# A nanobody against a rubredoxin-like domain

The target is a rubredoxin-like domain-containing protein from Weeksellaceae: MIEYNCRVCGFNIFPDEFWEDESPTYLICPCCGCESGNDDYKIDSIKQYRDIWISKGAKWFNPKEIPEDWHLEEQLEKIPTKFR

The starting nanobody (VHH) is: EVQLLESGGGLVQPGGSLRLSCAASGRTYRVRAMGWFRQAPGKGREFVATIFVKDGTTYYGDSVKGRFTISRDNSKNTAYLQMNSLRAEDTAVYYCAAGNVGPDDNYNPEKYDYWGQGTQVTVSS

A model of the two together, with the target as the first chain:
Amino acid sequence: MIEYNCRVCGFNIFPDEFWEDESPTYLICPCCGCESGNDDYKIDSIKQYRDIWISKGAKWFNPKEIPEDWHLEEQLEKIPTKFR
Amino acid sequence: EVQLLESGGGLVQPGGSLRLSCAASGRTYRVRAMGWFRQAPGKGREFVATIFVKDGTTYYGDSVKGRFTISRDNSKNTAYLQMNSLRAEDTAVYYCAAGNVGPDDNYNPEKYDYWGQGTQVTVSS
């Protein structure tokens, strides 16, 4: 199973991948800063990372990557249900 | 693809200072670490310094500890190498490198996927 959406914040990096056949890619989400394989291995870790990230204002890890007209609530809807 | 653009090299007297810059562009989320290696004529590439993008952790080669400082501006995707107390043995071509490198492999040039063109640093009286 190939995962294009960040488990924490839902940001899509297609055609690059956060997870590939249960193996992490170690790519860093430009939105929340989550590192595949280190921060998103267990559901409890995912939720904790997300809660902390949101509590700090949901700031972009790489601000130059912020899409035009970006809205947090719309992006969080892209998180796969099993990681919410 | 990630492109690395290096700048800041030159000629300097012993004891002097230089600051190297390396700007990354392209798919920069592929870059877990940025660093420098250097190569003098007739020698292999020597590890100089690496900085990890996520947490800012730094590593230094033994020959430069205490004299060189690596830093990074995340908003510009640019790493900097401040070189102080330069010596003749620091003379080399300095290469910026970047990649999806693990913490235990930060010193190994074979683990870095992207390389700059190199900038000459010459320390001479």

The target site spans the Ile13–Asp16 loop, strands carrying Tyr26–Ile28 and Gly33–Glu35, nearby Asp39 and Tyr49, and the Phe61–Glu65 loop. Its exposed acids and backbone invite hydrogen bonds, while its nonpolar side chains offer packing surfaces.

All structures and binding effects here are computed, not measured. Numbering is sequential along each chain, rather than by an antibody scheme. Each mutant is built on, and compared with, the best design so far. Residues belong to the binder unless assigned to the target.

## CDR1 and the target's Asp16 loop

The first mutant combines p.Tyr29Asp and p.Arg30His. Tyr29 lies against target Ile13, Asp16, Leu27 and Pro30 and hydrogen-bonds to that aspartate, which also forms a salt bridge with Arg30. Predicted binding is weaker, and no reliable pose emerges. Adding an acid and removing a positive charge beside target Asp16 may both hurt.

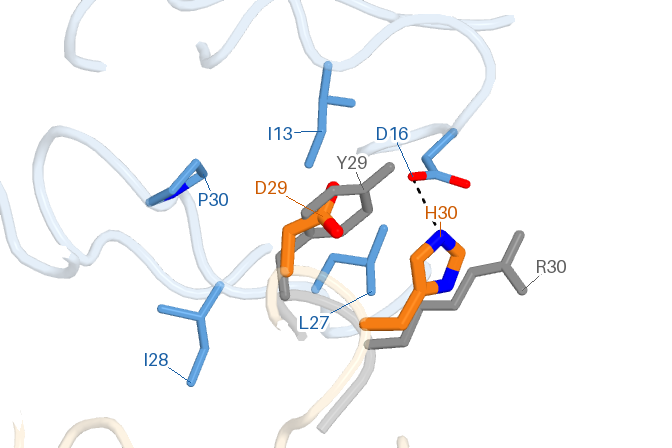
p.Tyr29Asp and p.Arg30His near target Ile13, Asp16 and Pro30, with old side chains gray, new ones orange and target residues blue. Here and below, any dashes link polar atoms that lie close in one sampled model; the text counts only contacts that most of the models share.

The edit p.Tyr29Met replaces the same ring on its own. Predicted binding is much stronger, and this becomes the best design so far. Met29 keeps the packing on target Ile13, Asp16 and Pro30, gives up the side-chain hydrogen bond, and pairs its backbone with that of target Ile28. Arg27 gains a hydrogen bond to the backbone of target Ile13. A flexible, nonpolar side chain probably lets CDR1 settle better.

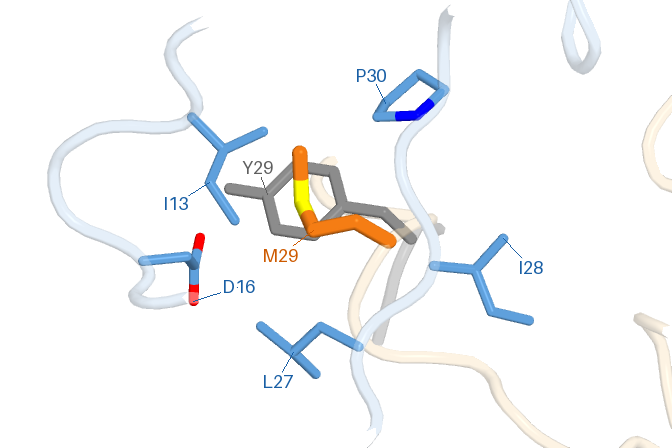
p.Tyr29Met beside target Ile13, Asp16, Ile28 and Pro30.

## The three CDRs and the target's strands

Next come p.Phe52Tyr in CDR2 and p.Gly102Asn in CDR3, where neither original residue holds a steady target contact. The pair is predicted to destabilize the complex. The replacements make no lasting contact either, leaving the loss unexplained.

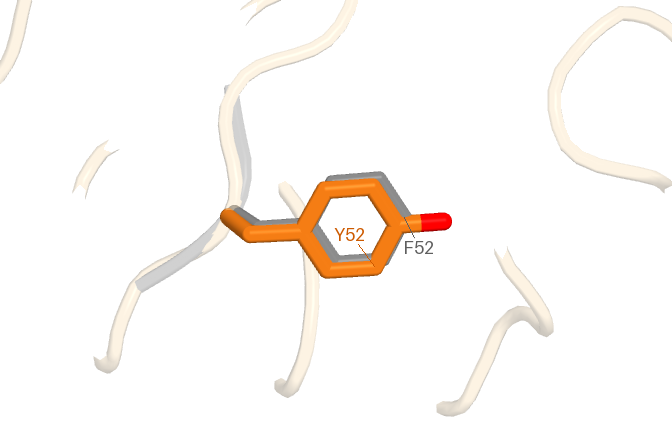
p.Phe52Tyr, with no target residue close enough to draw.

Taken alone, p.Phe52Tyr adds just a hydroxyl to that noncontacting ring. Predicted binding is again weaker. Tyr52 finds no target partner in this background, and Met29 stops packing on target Asp16, suggesting an indirect effect.

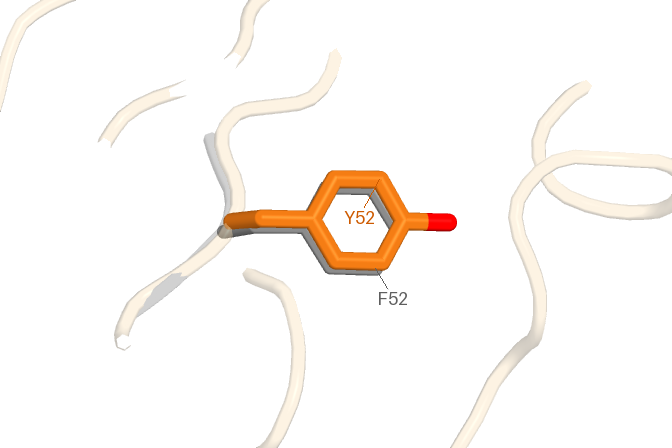
p.Phe52Tyr alone, with no target residue within drawing range.

The edits p.Arg32Thr and p.Val53Pro alter two contacts. Arg32, in CDR1, rests on target Tyr26 and forms a salt bridge with target Glu35; Val53, in CDR2, packs against target Ile28 and Phe61. Together they are predicted to be severely damaging, and the pose becomes uncertain. Threonine cannot supply the salt bridge, and proline may distort CDR2.

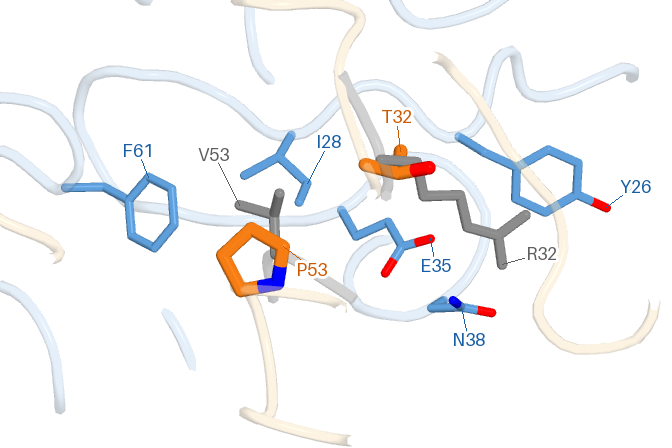
p.Arg32Thr and p.Val53Pro near target Tyr26, Ile28, Glu35 and Phe61.

Another mutant pairs p.Arg32Asn, at that salt bridge, with p.Asn100Ser in CDR3, where Asn100 hydrogen-bonds to the backbone of target Thr25. It is predicted to destabilize the complex. Asn32 packs on target Ile28 and Glu35 and hydrogen-bonds to the latter, while Ser100 lies against target Tyr26, losing the backbone bond. Despite some new packing elsewhere, a neutral hydrogen bond may be a poor substitute for the charge pair.

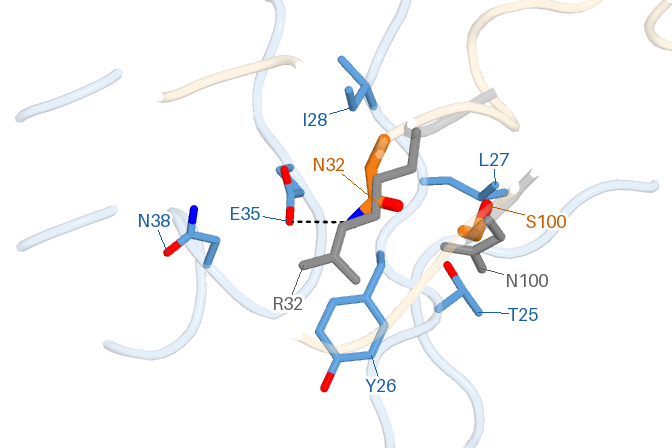
p.Arg32Asn and p.Asn100Ser beside target Thr25, Tyr26, Ile28 and Glu35.

With p.Arg32Gly and p.Asn100Thr, the same partners of target Glu35 and Thr25 change. Predicted binding is far weaker. Gly32 only grazes target Ile28, Thr100 scarcely reaches target Leu27, and framework Asn77 loses its hydrogen bond to target Asn62. Both replacements appear unable to reach the original partners.

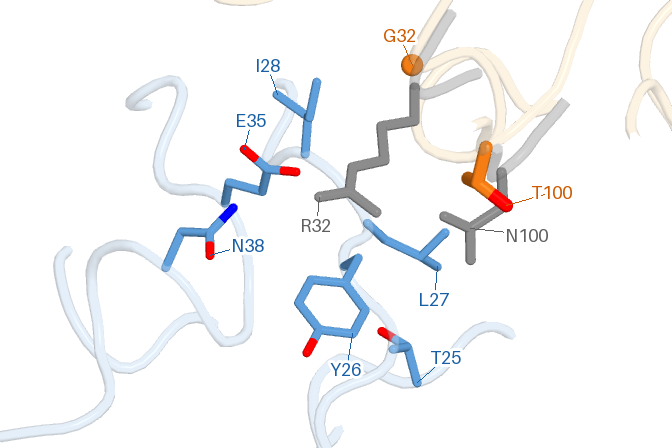
p.Arg32Gly and p.Asn100Thr near target Thr25, Leu27, Ile28 and Glu35.

## CDR1 and the target's Asn62 loop

In the best design so far, Thr28 hydrogen-bonds to target Asn62. The edit p.Thr28Gln lengthens this side chain and is predicted to be damaging. Gln28 merely brushes target Asn62 and Glu65, and framework Asn74 comes away from target Phe61. Threonine's short reach probably places its polar group better.

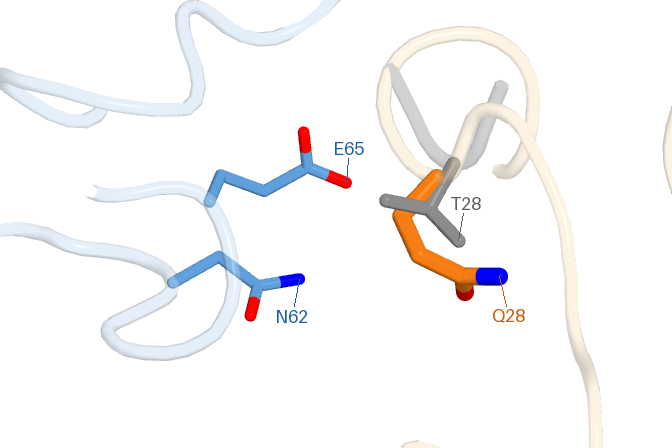
p.Thr28Gln beside target Asn62 and Glu65.

The pair p.Thr28Gly and p.Arg30Gln changes the residues that bond to target Asn62 and Asp16, respectively. Predicted binding is much weaker, with no dependable pose. Losing a hydroxyl and a charge together plausibly loosens CDR1, though their shares cannot be separated.

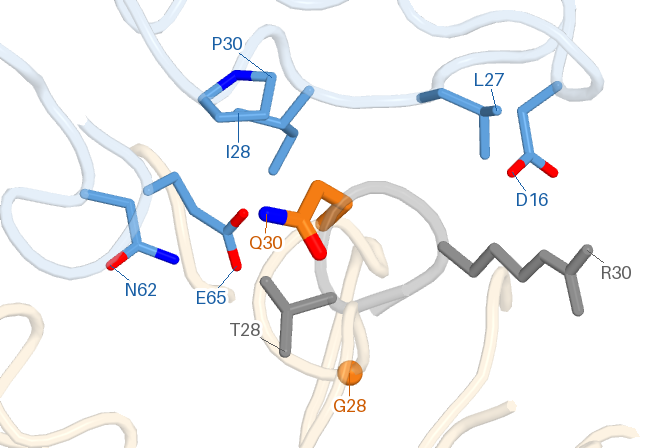
p.Thr28Gly and p.Arg30Gln, laid onto the earlier design's pose, near target Asp16 and Asn62.

Gly26 makes only glancing contact with target Glu65. Here p.Gly26Arg accompanies p.Thr28Ile, again at the partner of target Asn62. The mutant is predicted to destabilize the complex greatly, and its placement is unreliable. Isoleucine keeps threonine's branching but lacks its hydroxyl, and replacing glycine may strain the loop.

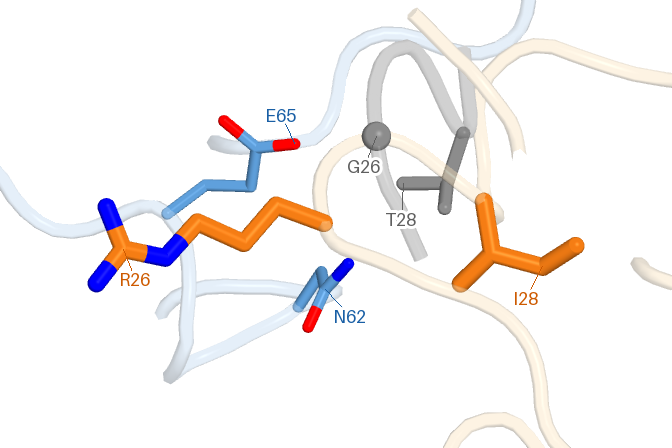
p.Gly26Arg and p.Thr28Ile near target Asn62 and Glu65.

## CDR1 arginines and CDR3 position 100

The edits p.Arg32Tyr and p.Asn100Ser return to the contacts with target Tyr26, Glu35 and Thr25. The combination is predicted to be very damaging and yields no trustworthy pose. Since the earlier Asn32 mutant also carries Ser100, tyrosine seems the poorer choice at 32, perhaps because it is bulky as well as uncharged.

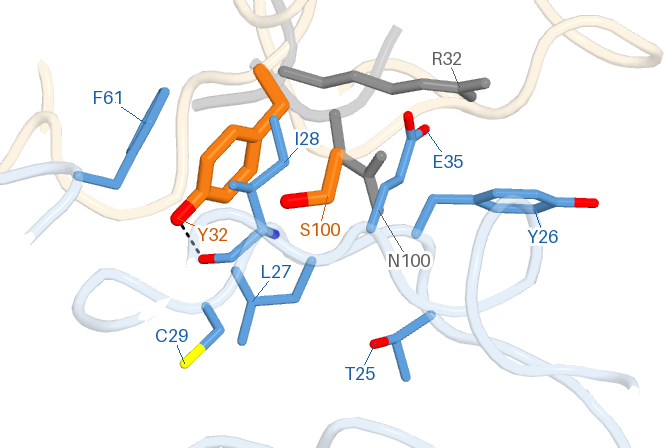
p.Arg32Tyr and p.Asn100Ser near target Thr25, Tyr26 and Glu35.

Arg27 hydrogen-bonds to the backbone of target Ile13 and Phe14 and forms a salt bridge with target Asp16. The next mutant joins p.Arg27Pro to p.Asn100Gln, at the partner of target Thr25. Predicted binding is weaker. Gln100 preserves its backbone bond, but Pro27 has only marginal contact with target Glu65, and Met29 leaves target Pro30. The missing arginine is the likelier cause.

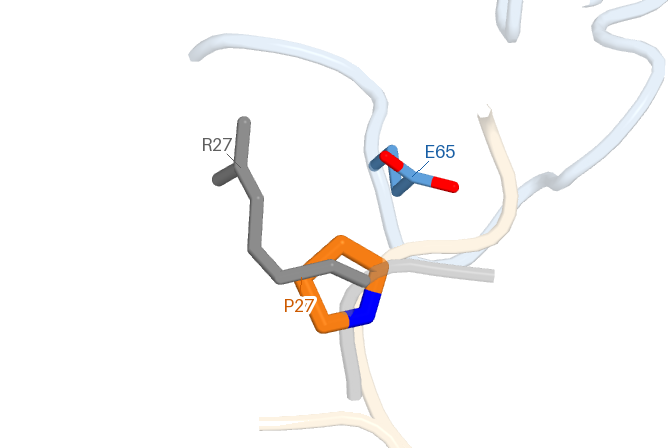
p.Arg27Pro near target Glu65, with the old binder laid onto the new pose.

## CDR2 and its neighboring loops

Neither p.Asp55Gly in CDR2 nor p.Gly102Asn in CDR3 replaces a residue in steady contact with the target. The pair is predicted to be advantageous, and both edits carry forward. The new residues also lack stable contacts, but Lys54 now packs on target Ile28 and Phe61, and Thr28 hydrogen-bonds to target Glu65. Removing a negative charge near an acidic target, or freeing CDR2, could help; neither edit is tested alone.

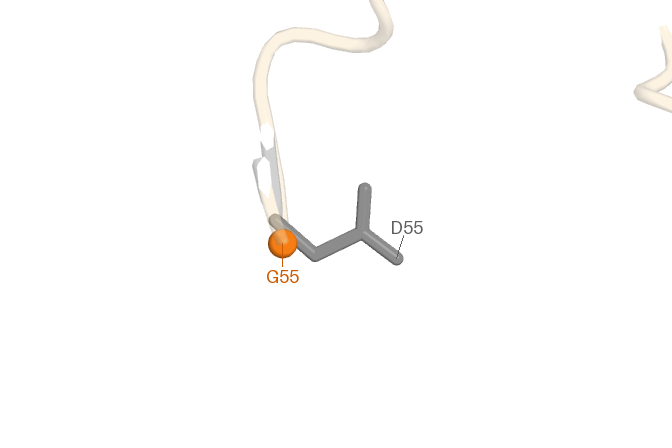
p.Asp55Gly, with no target residue near enough to draw.

On this background, p.Ala33Leu in CDR1 joins p.Phe52Tyr, again replacing residues without lasting target contacts. The mutant is predicted to stabilize the complex and becomes the best design so far. Tyr52 now packs on and hydrogen-bonds to target Glu35, while Leu33 makes no steady contact. Met29 gains packing on target Leu27, although Val53 and Lys54 lose theirs on target Ile28. Leu33 or the two preceding edits may position the tyrosine, which is unhelpful earlier.

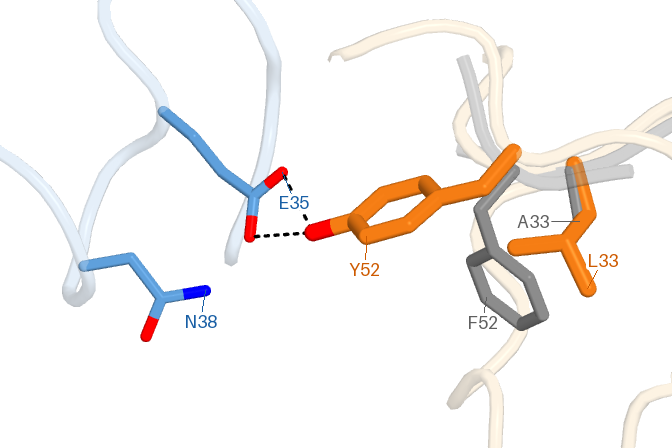
p.Ala33Leu and p.Phe52Tyr near target Glu35 and Asn38.

Lys54 forms a salt bridge with target Asp39 and hydrogen-bonds to target Tyr49 and the backbone of target Gly33. With p.Lys54His, predicted binding is far weaker. His54 loses all three interactions and simply rests on target Ile28. Shorter and mostly neutral, histidine probably cannot stand in for lysine's long, charged arm.

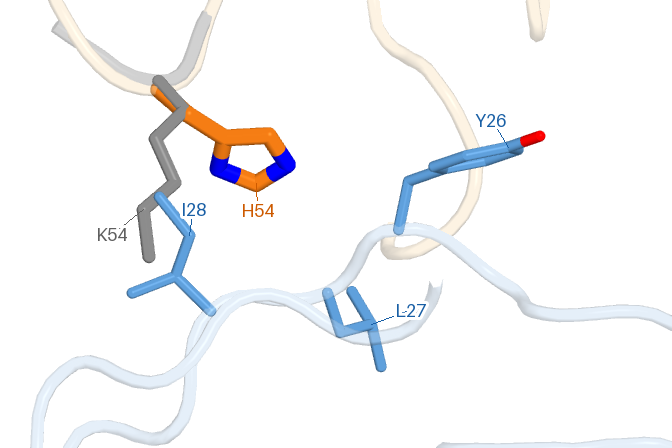
p.Lys54His near target Tyr26, Leu27 and Ile28, with the old binder laid onto the new pose.

The edit p.Met29Tyr restores the starting residue where methionine packs on target Ile13, Asp16, Leu27 and Pro30. It is predicted to be highly damaging. Tyr29 keeps that packing and the backbone bond to target Ile28, and even hydrogen-bonds to target Asp16. However, Arg27 loses both its bonds to the target backbone, and Thr28 stops packing on target Glu65. The ring apparently makes its contacts at its neighbors' expense.

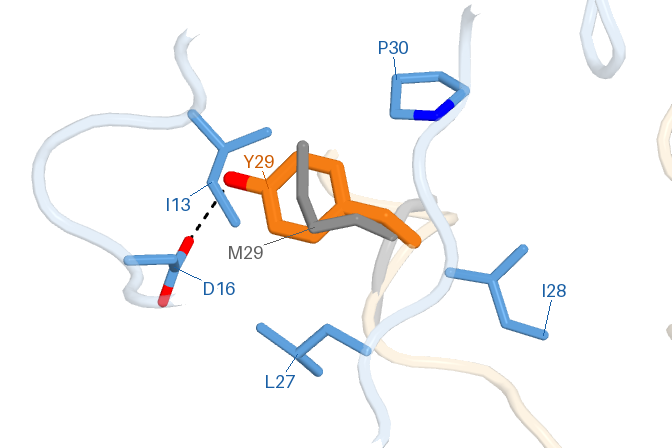
p.Met29Tyr beside target Ile13, Asp16, Leu27 and Pro30.

## The whole interface

The best design overall carries p.Tyr29Met, p.Ala33Leu, p.Phe52Tyr, p.Asp55Gly and p.Gly102Asn. Its modelled interface is confident, and predicted binding is much stronger than at the start.

Its sequence is: EVQLLESGGGLVQPGGSLRLSCAASGRTMRVRLMGWFRQAPGKGREFVATIYVKGGTTYYGDSVKGRFTISRDNSKNTAYLQMNSLRAEDTAVYYCAAGNVNPDDNYNPEKYDYWGQGTQVTVSS

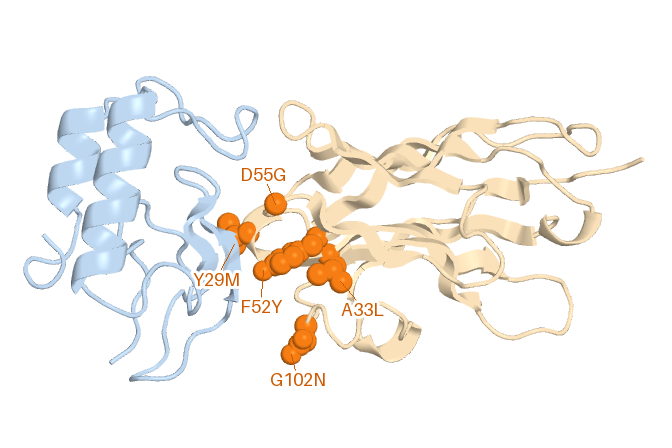
The final complex, with the target pale blue, the binder pale orange and side chains differing from the start as orange spheres.

The predictions favor long, positive side chains facing the target's acids: Arg27 and Arg30 at Asp16, Arg32 at Glu35, and Lys54 at Asp39. Of these, only Lys54 is tested alone. They also favor flexible, nonpolar methionine at 29, a short hydroxyl-bearing residue at 28 for target Asn62 and Glu65, and an amide at 100 for the backbone of target Thr25. Tyr52 is favored only in the company of Leu33, Gly55 and Asn102.

The changes to avoid, on these predictions, are neutralizing those positive charges, placing tyrosine at 29 or 32, and removing the hydroxyl at 28. An added contact is expected to help only if the surrounding ones hold up.